Student: The target is the His-Xaa-Ser system protein HxsD from Vibrio: MDVNTSPLSFDAKIYSKDALLKASYDLAKYAVFSISMKGSDLLVSIELSSPSTNYHQLCNEFRTVVNDHELRLTIDQQTRAIKETIISAALSEAGVE

The starting binder is a 123-residue nanobody: QVQLVESGGGLVQAGGSLRLSCTASGRTDSLAAMAWFRQAPGKERDRVSAIRLRTGLTWYHDSVKGRFTISRDNAKNTVYLQMNSLKPEDTAVYYCAANRGRGEYDEDDFDYWGQGTQVTVSS

Predicted structure:
């Protein structure tokens, strides 16, 4: 039974390719992930490394890991502004502007 | 901080069974995976099995597939390794490990480790 021929679909306006790549790397021992684009969707094709791997569980895990990486990207963006403010303040104190 | 405590090791004859437990305590709500590693005398520590805690996705080394089963009880923050059809080559110290959402490629991907429990399989 071939139950893994349909790719996962992610709205490219909501999801980043970077998060998909990072999730693919994190789960590489479970499957080969191939990312492509169709219109405004990012598609992820999954080829299981072992027939004993539960496809539904892997898809759920992949979505979970993608969301973890999207959250990490959001936090990094927010803290970058703080880091830049701290660096600018330190440079001003040292007389570099 | 997470502490991991293993139990269930011991001496068993070939063909026998053991069930290992690993209970996590501390800040466990952000753990992503738990795994079992083993180290035989004079050998490097090797991967045995892993489980993703949120989904139950499991992984097994080829040498234990069909004989070992990893499972979880999230309410108790505990993972189990049911070891059946044990062989002398399964003799090792078994370590529980956990991480927070990194990969599971090797031991460097795991941040927290138990003290280990000895499993000895006599021929």
């Amino acid at each position: 039974m071939d139950v893994n021929t349909s790719p996962l679909s992610f709205d490219a306006k909501i999801y980043s390719k970077d998060a998909l790549l990072k999730a693919s790397y994190d789960l590489a021992k479970y499957a080969v992930f191939s990312i492509s684009m169709k219109g405004s969707d990012l598609l992820v094709s999954i080829e299981l490394s072992s027939p004993s791997t539960n496809y539904h569980q892997l898809c759920n895990e992949f979505r979970t890991v993608v969301n973890d990486h999207e959250l990490r990207l959001t936090i990094d963006q927010q803290t970058r502004a703080i880091k830049e403010t701290i660096i600018s303040a330190a440079l001003s104190e040292a007389g570099v502007e | 901080q997470v502490q991991l405590v293993e139990s269930g090791g011991g001496l068993v004859q070939a063909g026998g069974s053991l069930r290992l437990s690993c209970t996590a305590s501390g800040r466990t709500d952000s753990l992503a995976a738990m795994a079992w590693f083993r180290q035989a005398p004079g050998k490097e520590r090797d991967r045995v099995s892993a489980i993703r805690l949120r989904t139950g996705l499991t992984w097994y080394h080829d040498s234990v597939k069909g004989r070992f089963t990893i499972s979880r009880d999230n309410a108790k923050n505990t993972v189990y390794l049911q070891m059946n059809s044990l062989k002398p080559e399964d003799t090792a110290v078994y370590y529980c490990a956990a991480n927070r959402g990194r990969g599971e490629y090797d031991e460097d991907d795991f941040d927290y480790w138990g003290q280990g429990t000895q499993v000895t399989v006599s021929s």

Where do they meet?

Tutor: On a mostly helical surface. With each chain numbered sequentially, the binder's CDR2 pairs Arg52 with target Glu61 and Arg54 with target Asp68, while binder Leu57, Trp59 and Glu104 gather around target Tyr30. Every structure and binding verdict here comes from computation, not experiment.

Student: What happens with R52Y in CDR2 and E104L in CDR3?

Tutor: Predicted binding is weaker. The mutations remove the charge that pairs with target Glu61 and the carboxylate that hydrogen-bonds to target Tyr30. Either loss could matter, but the mutant cannot be placed reliably, so its contacts are unknown. The starting design remains the parent.

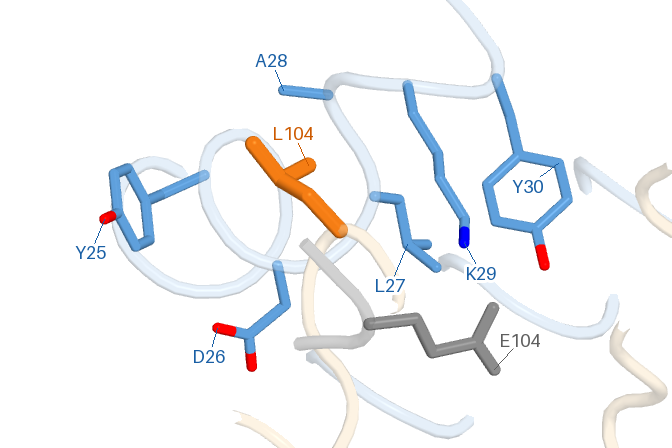
E104L, overlaid on the parent's pose beside target Tyr25 through Tyr30, with the old side chain gray, the new one orange and target residues blue. Throughout, dashed lines are the polar contacts of just the one model drawn; only those that persist from model to model count as bonds in the text.

Student: And N99A with Y105R, both in CDR3?

Tutor: Predicted affinity rises sharply, and this mutant becomes the parent. Binder Tyr105 has no lasting contact, whereas Arg105 lies against target Tyr25 and hydrogen-bonds to its backbone, a job suited to a long side chain tipped with donors. Framework Arg47 also settles against target Lys29. Position 99 makes no steady contact either way, so Arg105 is the likelier contributor, though the mutations are not tested separately.

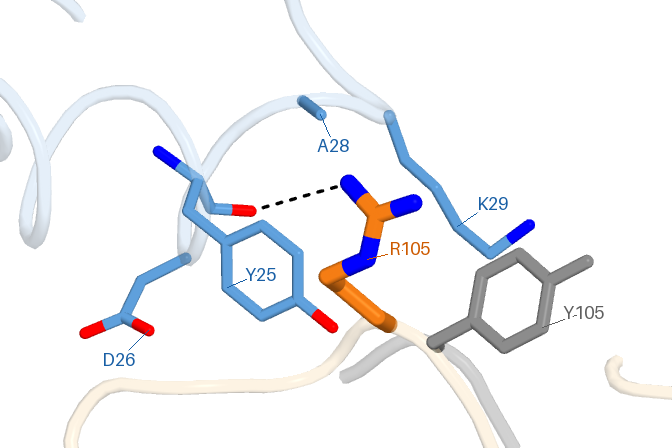
Y105R beside target Tyr25, Asp26, Ala28 and Lys29.

Student: What about G103L and E104L in the same loop?

Tutor: The modelled interface deteriorates badly. Leu103 rests on target Asp26, but Leu104 gives up the hydrogen bond and packing with target Tyr30 and only grazes Lys29. Binder Arg47, Arg54 and Arg102 also lose interactions, suggesting that the disturbance spreads.

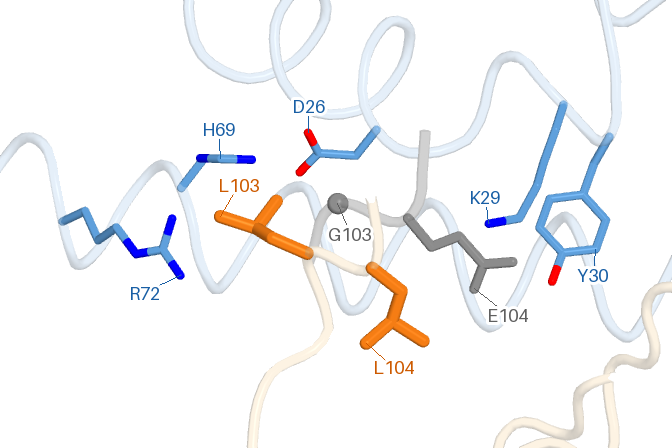
G103L and E104L with target Asp26, Lys29, Tyr30, His69 and Arg72.

Student: How do A32K in CDR1 and R102Y in CDR3 fare?

Tutor: This mutant is expected to be a stronger binder, and both mutations carry forward. Binder Arg102 touches target Asp26, Val65, Asp68 and His69, but sits near the target's positive Arg72. Tyr102 lies against Thr64, Val65 and Asp68, plausibly keeping useful packing without the repulsion. Lys32, like the alanine, has no stable contact, though an indirect effect is possible. Binder Arg54 trades its Asp68 salt bridge for a hydrogen bond to target Thr64, and Arg105 loses its bond to the Tyr25 backbone.

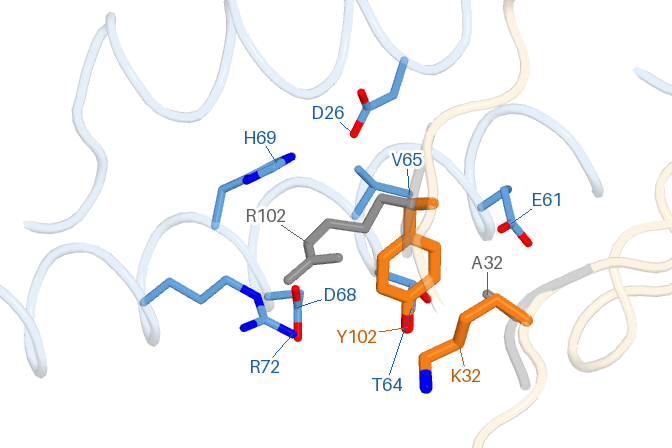
R102Y and A32K, with target residues including Thr64, Val65, Asp68 and Arg72.

Student: What do A50P and L57I do in CDR2?

Tutor: Predicted binding is much weaker. Binder Leu57 reaches target Tyr30, Gln57, Leu58 and Glu61, while isoleucine, which branches closer to the backbone, keeps only Tyr30 and Glu61. Binder Thr55 also loses its hold on target Gln57 and Asn60. Position 50 just brushes Tyr30 in both versions, but proline could distort the backbone, so either mutation may be responsible.

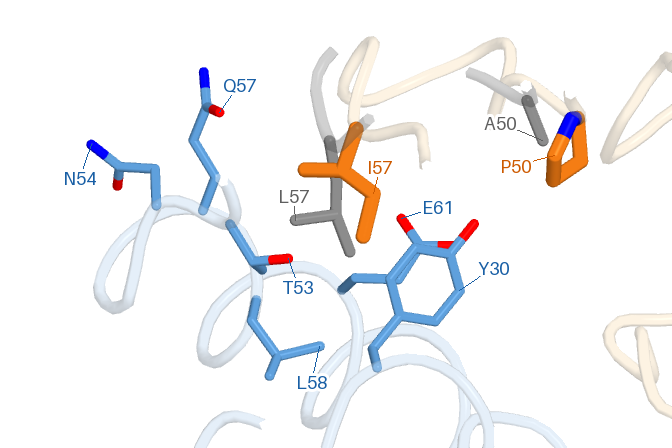
L57I and A50P, with target residues including Tyr30, Gln57, Leu58 and Glu61.

Student: And R52Y with T58P, also in CDR2?

Tutor: Predicted affinity falls steeply. Tyr52 contacts target Leu27, Tyr30 and Glu61 and hydrogen-bonds to Lys29, but cannot replace the Glu61 salt bridge. Pro58 hardly meets the target. Binder Trp59 loses its hydrogen bond to the Lys29 backbone, and Glu104 loses those to target Asp26 and Tyr30. New contacts, including a salt bridge from Glu104 to Lys29, apparently do not compensate.

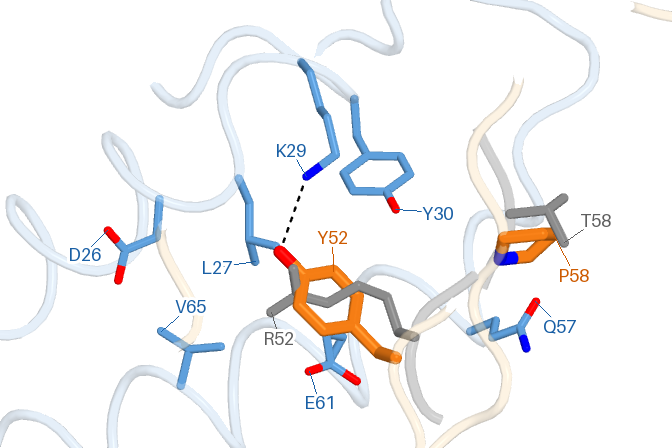
R52Y and T58P, with target residues including Leu27, Lys29, Tyr30 and Glu61.

Student: What does R52Y with E104L give on the current parent?

Tutor: A weaker binder is expected. Tyr52 adds packing against target Leu27 at the cost of the Glu61 salt bridge. Leu104 bonds through its backbone to target Lys29, but lets go of Asp26 and Tyr30. Extra hydrophobic surface seems a poor trade for these polar interactions.

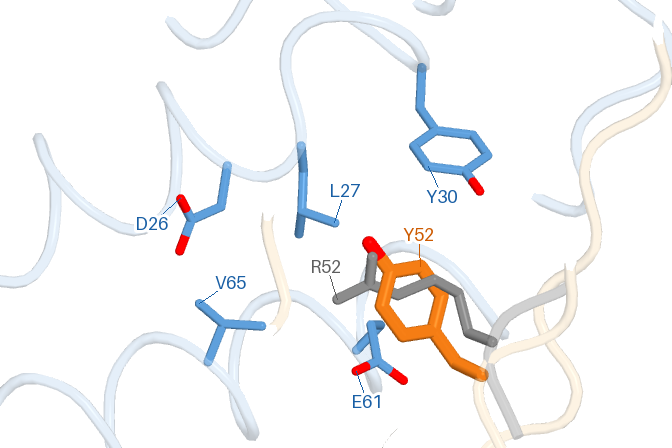
R52Y among target Asp26, Leu27, Tyr30, Glu61 and Val65.

Student: And G103L with E104L on this parent?

Tutor: Predicted binding is about the same, and the parent stays. Leu103 covers target Tyr25 and Asp26, where glycine offers little, perhaps offsetting what Leu104 loses at Asp26 and Tyr30. The Leu104 backbone also bonds to target Lys29. The same pair is very costly before A32K and R102Y, so its effect depends on the surrounding sequence.

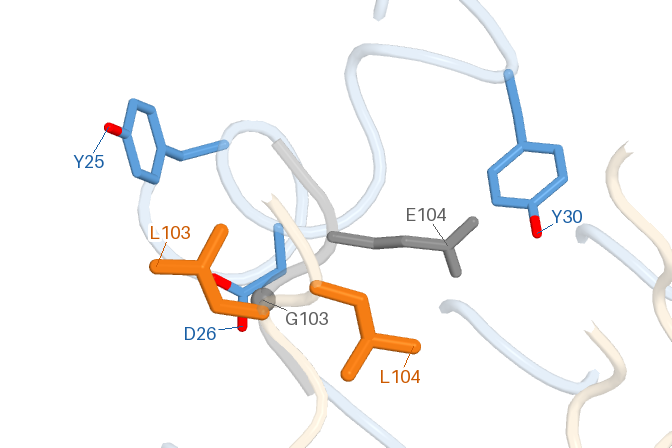
G103L and E104L beside target Tyr25, Asp26 and Tyr30.

Student: How about T58P with G101E in CDR3?

Tutor: The modelled interface deteriorates greatly. Glu101 gains a salt bridge to target Arg72 where glycine has no regular partner, and Pro58 stays marginal. However, hydrogen bonds from binder Arg54 to target Thr64 and from binder Glu104 to target Asp26 disappear. Adding proline and removing glycine both restrict the backbone, which might shift the loops.

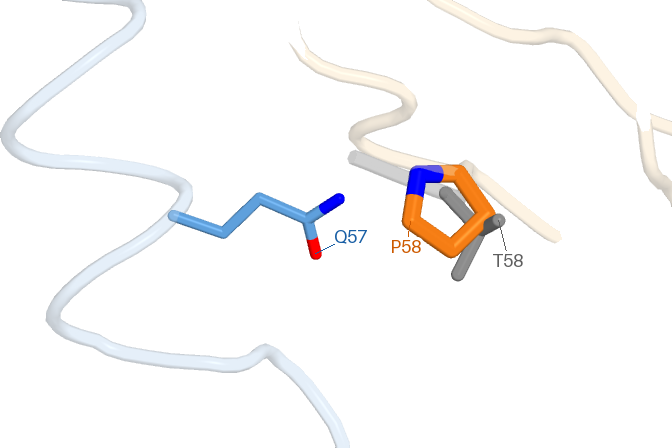
T58P near target Gln57.

Student: What if G101E comes with R52Y?

Tutor: Predicted binding is far weaker. No dependable arrangement of the complex emerges, so new contacts cannot explain it. Losing binder Arg52's pairing with target Glu61 is a reasonable suspect.

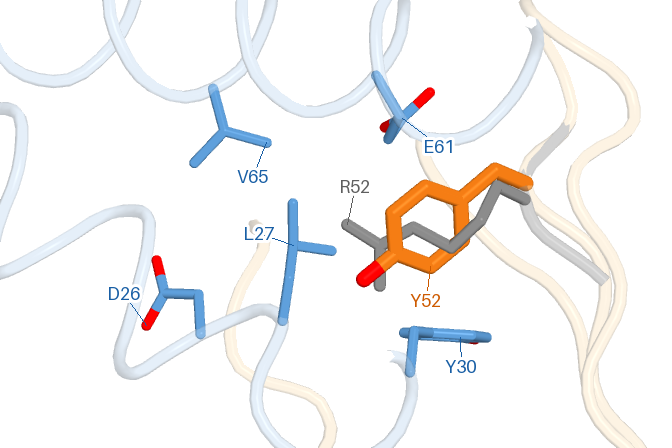
R52Y with target Asp26, Leu27, Tyr30, Glu61 and Val65.

Student: And G101E with its CDR3 neighbour R100L?

Tutor: Predicted affinity is essentially unchanged, so neither is kept. Glu101 again pairs with target Arg72, while position 100 has no regular partner as arginine or leucine. An added salt bridge need not pay, perhaps because both charges must shed water. This also points toward T58P and R52Y as the larger liabilities in the previous two mutants.

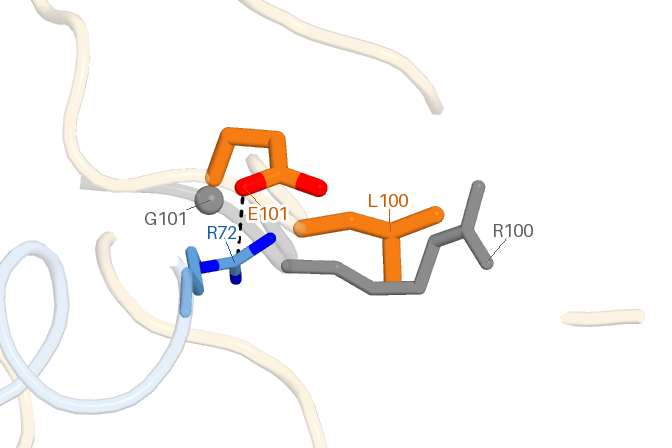
G101E and R100L with target Arg72.

Student: How does R52Y fare alongside G103L?

Tutor: Predicted affinity falls a long way. In the parent, Arg52 lies against target Tyr30 and pairs with Glu61, while Gly103 scarcely reaches target Asp26. The mutant's position on the target is too uncertain to read contacts from, but the result fits the other R52Y mutants, which all lack the positive charge facing Glu61.

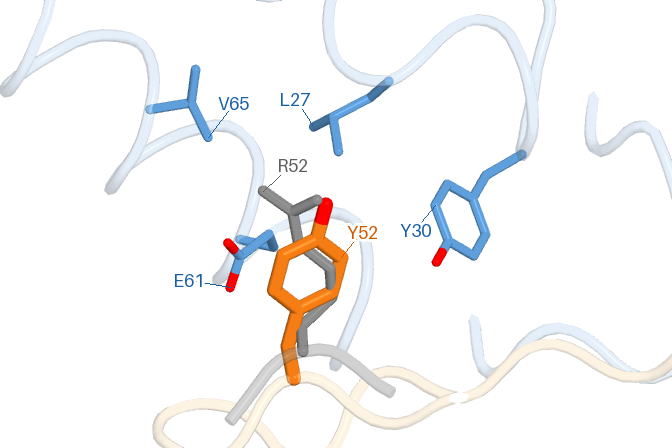
R52Y with target Leu27, Tyr30, Glu61 and Val65.

Student: What comes of R100L with G103L?

Tutor: This one is expected to be a weaker binder. Leu100 still does not engage, and Leu103 merely skims target Tyr25 and Asp26. Binder Glu104 gains contacts with target Lys29, but Trp59 loses its hydrogen bond there. Target Thr64 also loses its bond to binder Arg54 and its packing with Tyr102. Bulk at 103 may nudge its neighbours out of place.

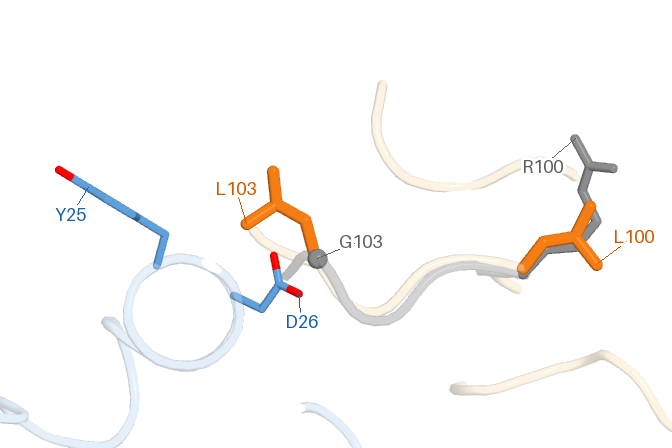
G103L and R100L with target Tyr25 and Asp26.

Student: What about R54T and T58W in CDR2?

Tutor: The modelled interface deteriorates severely. Binder Arg54 rests on target Thr64 and hydrogen-bonds to it, whereas the shorter Thr54 bonds to target Glu61 instead. Trp58 finds target Ser52, where threonine only grazes Tyr30. Lost reach at 54 could be the cause, as could the bulky ring at 58.

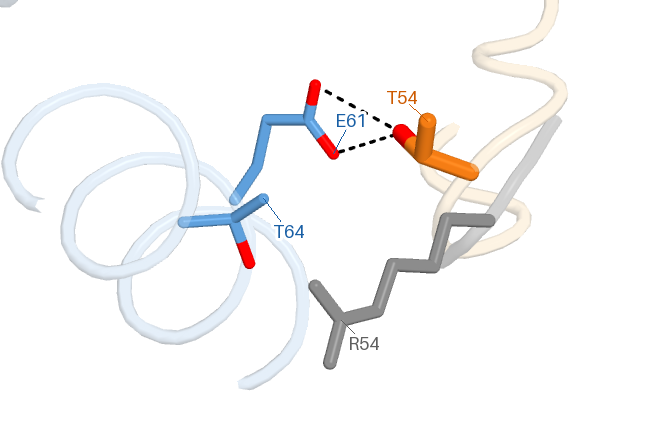
R54T beside target Glu61 and Thr64.

Student: And R54K with E104L?

Tutor: Predicted binding is weaker. Lys54 keeps the positive charge but hardly reaches target Thr64, suggesting that charge alone cannot stand in for arginine's broad, hydrogen-bonding tip. Leu104 also gives up the bonds to target Asp26 and Tyr30, and binder Trp59 loses its bond to target Lys29, so the cost cannot be assigned to one mutation.

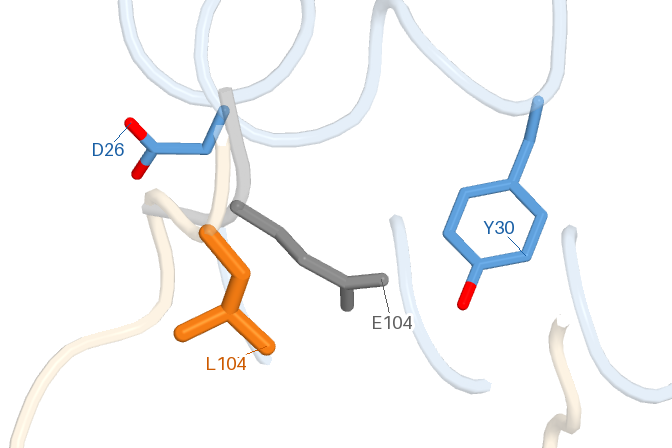
E104L beside target Asp26 and Tyr30.

Student: What do R54Q and Y102V give?

Tutor: Predicted affinity falls. Gln54 makes only glancing contact with target Thr64. Val102 keeps target Val65 and Asp68 and adds His69, but no longer covers Thr64 as tyrosine does. Both smaller side chains thus withdraw from the same residue, which may explain the drop.

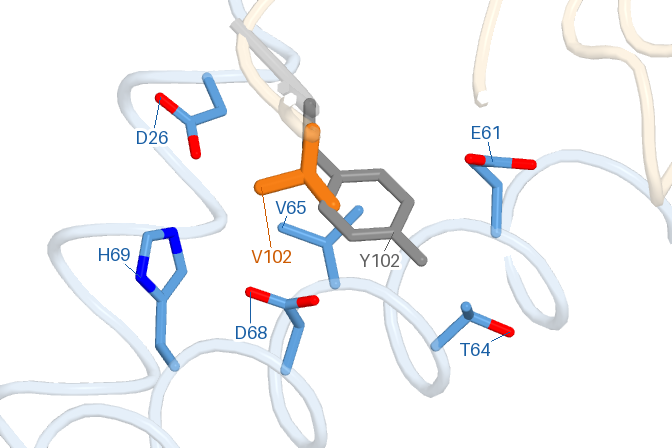
Y102V, with target residues including Thr64, Val65, Asp68 and His69.

Student: Which design comes out best overall?

Tutor: The parent carrying A32K, N99A, R102Y and Y105R. Its predicted binding is far stronger than the starting design's, with moderate confidence in the modelled interface. Its sequence is: QVQLVESGGGLVQAGGSLRLSCTASGRTDSLKAMAWFRQAPGKERDRVSAIRLRTGLTWYHDSVKGRFTISRDNAKNTVYLQMNSLKPEDTAVYYCAAARGYGERDEDDFDYWGQGTQVTVSS

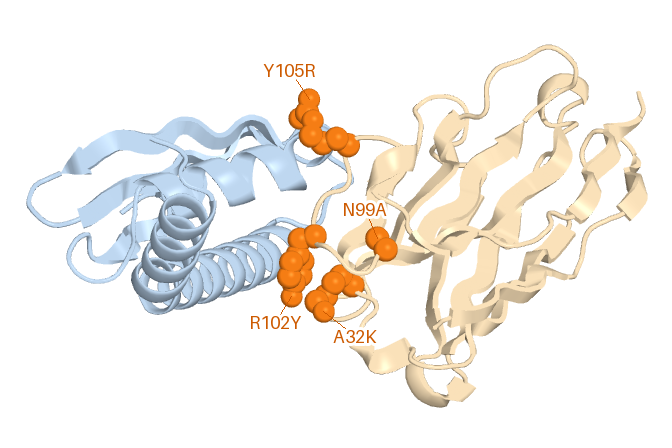
The whole final complex, with the target pale blue, the binder pale orange and the side chains that differ from the start as orange spheres.

Student: So what does this target want from a binder?

Tutor: In CDR2, the predictions favor arginine at 52 to pair with target Glu61, and arginine at 54 to reach target Thr64. Binder Thr55 supplies hydrogen bonds to target Gln57 and Glu61, while the hydrophobic Leu57 and Trp59 cover target Tyr30. In CDR3, they favor an uncharged aromatic at 102 against target Thr64, Val65 and Asp68, glutamate at 104 to bond with target Tyr30, and arginine at 105 along target Tyr25 and Ala28.

They disfavor mutants with tyrosine at 52, shorter side chains at 54, isoleucine at 57, proline at 50 or 58, or tryptophan at 58. Leucine at 100, 103 or 104 and glutamate at 101 at best break even. Because the mutations all come in pairs, each preference is an inference, but together they favor keeping the polar contacts to target Tyr30, Glu61 and Thr64 over trading them for hydrophobic bulk.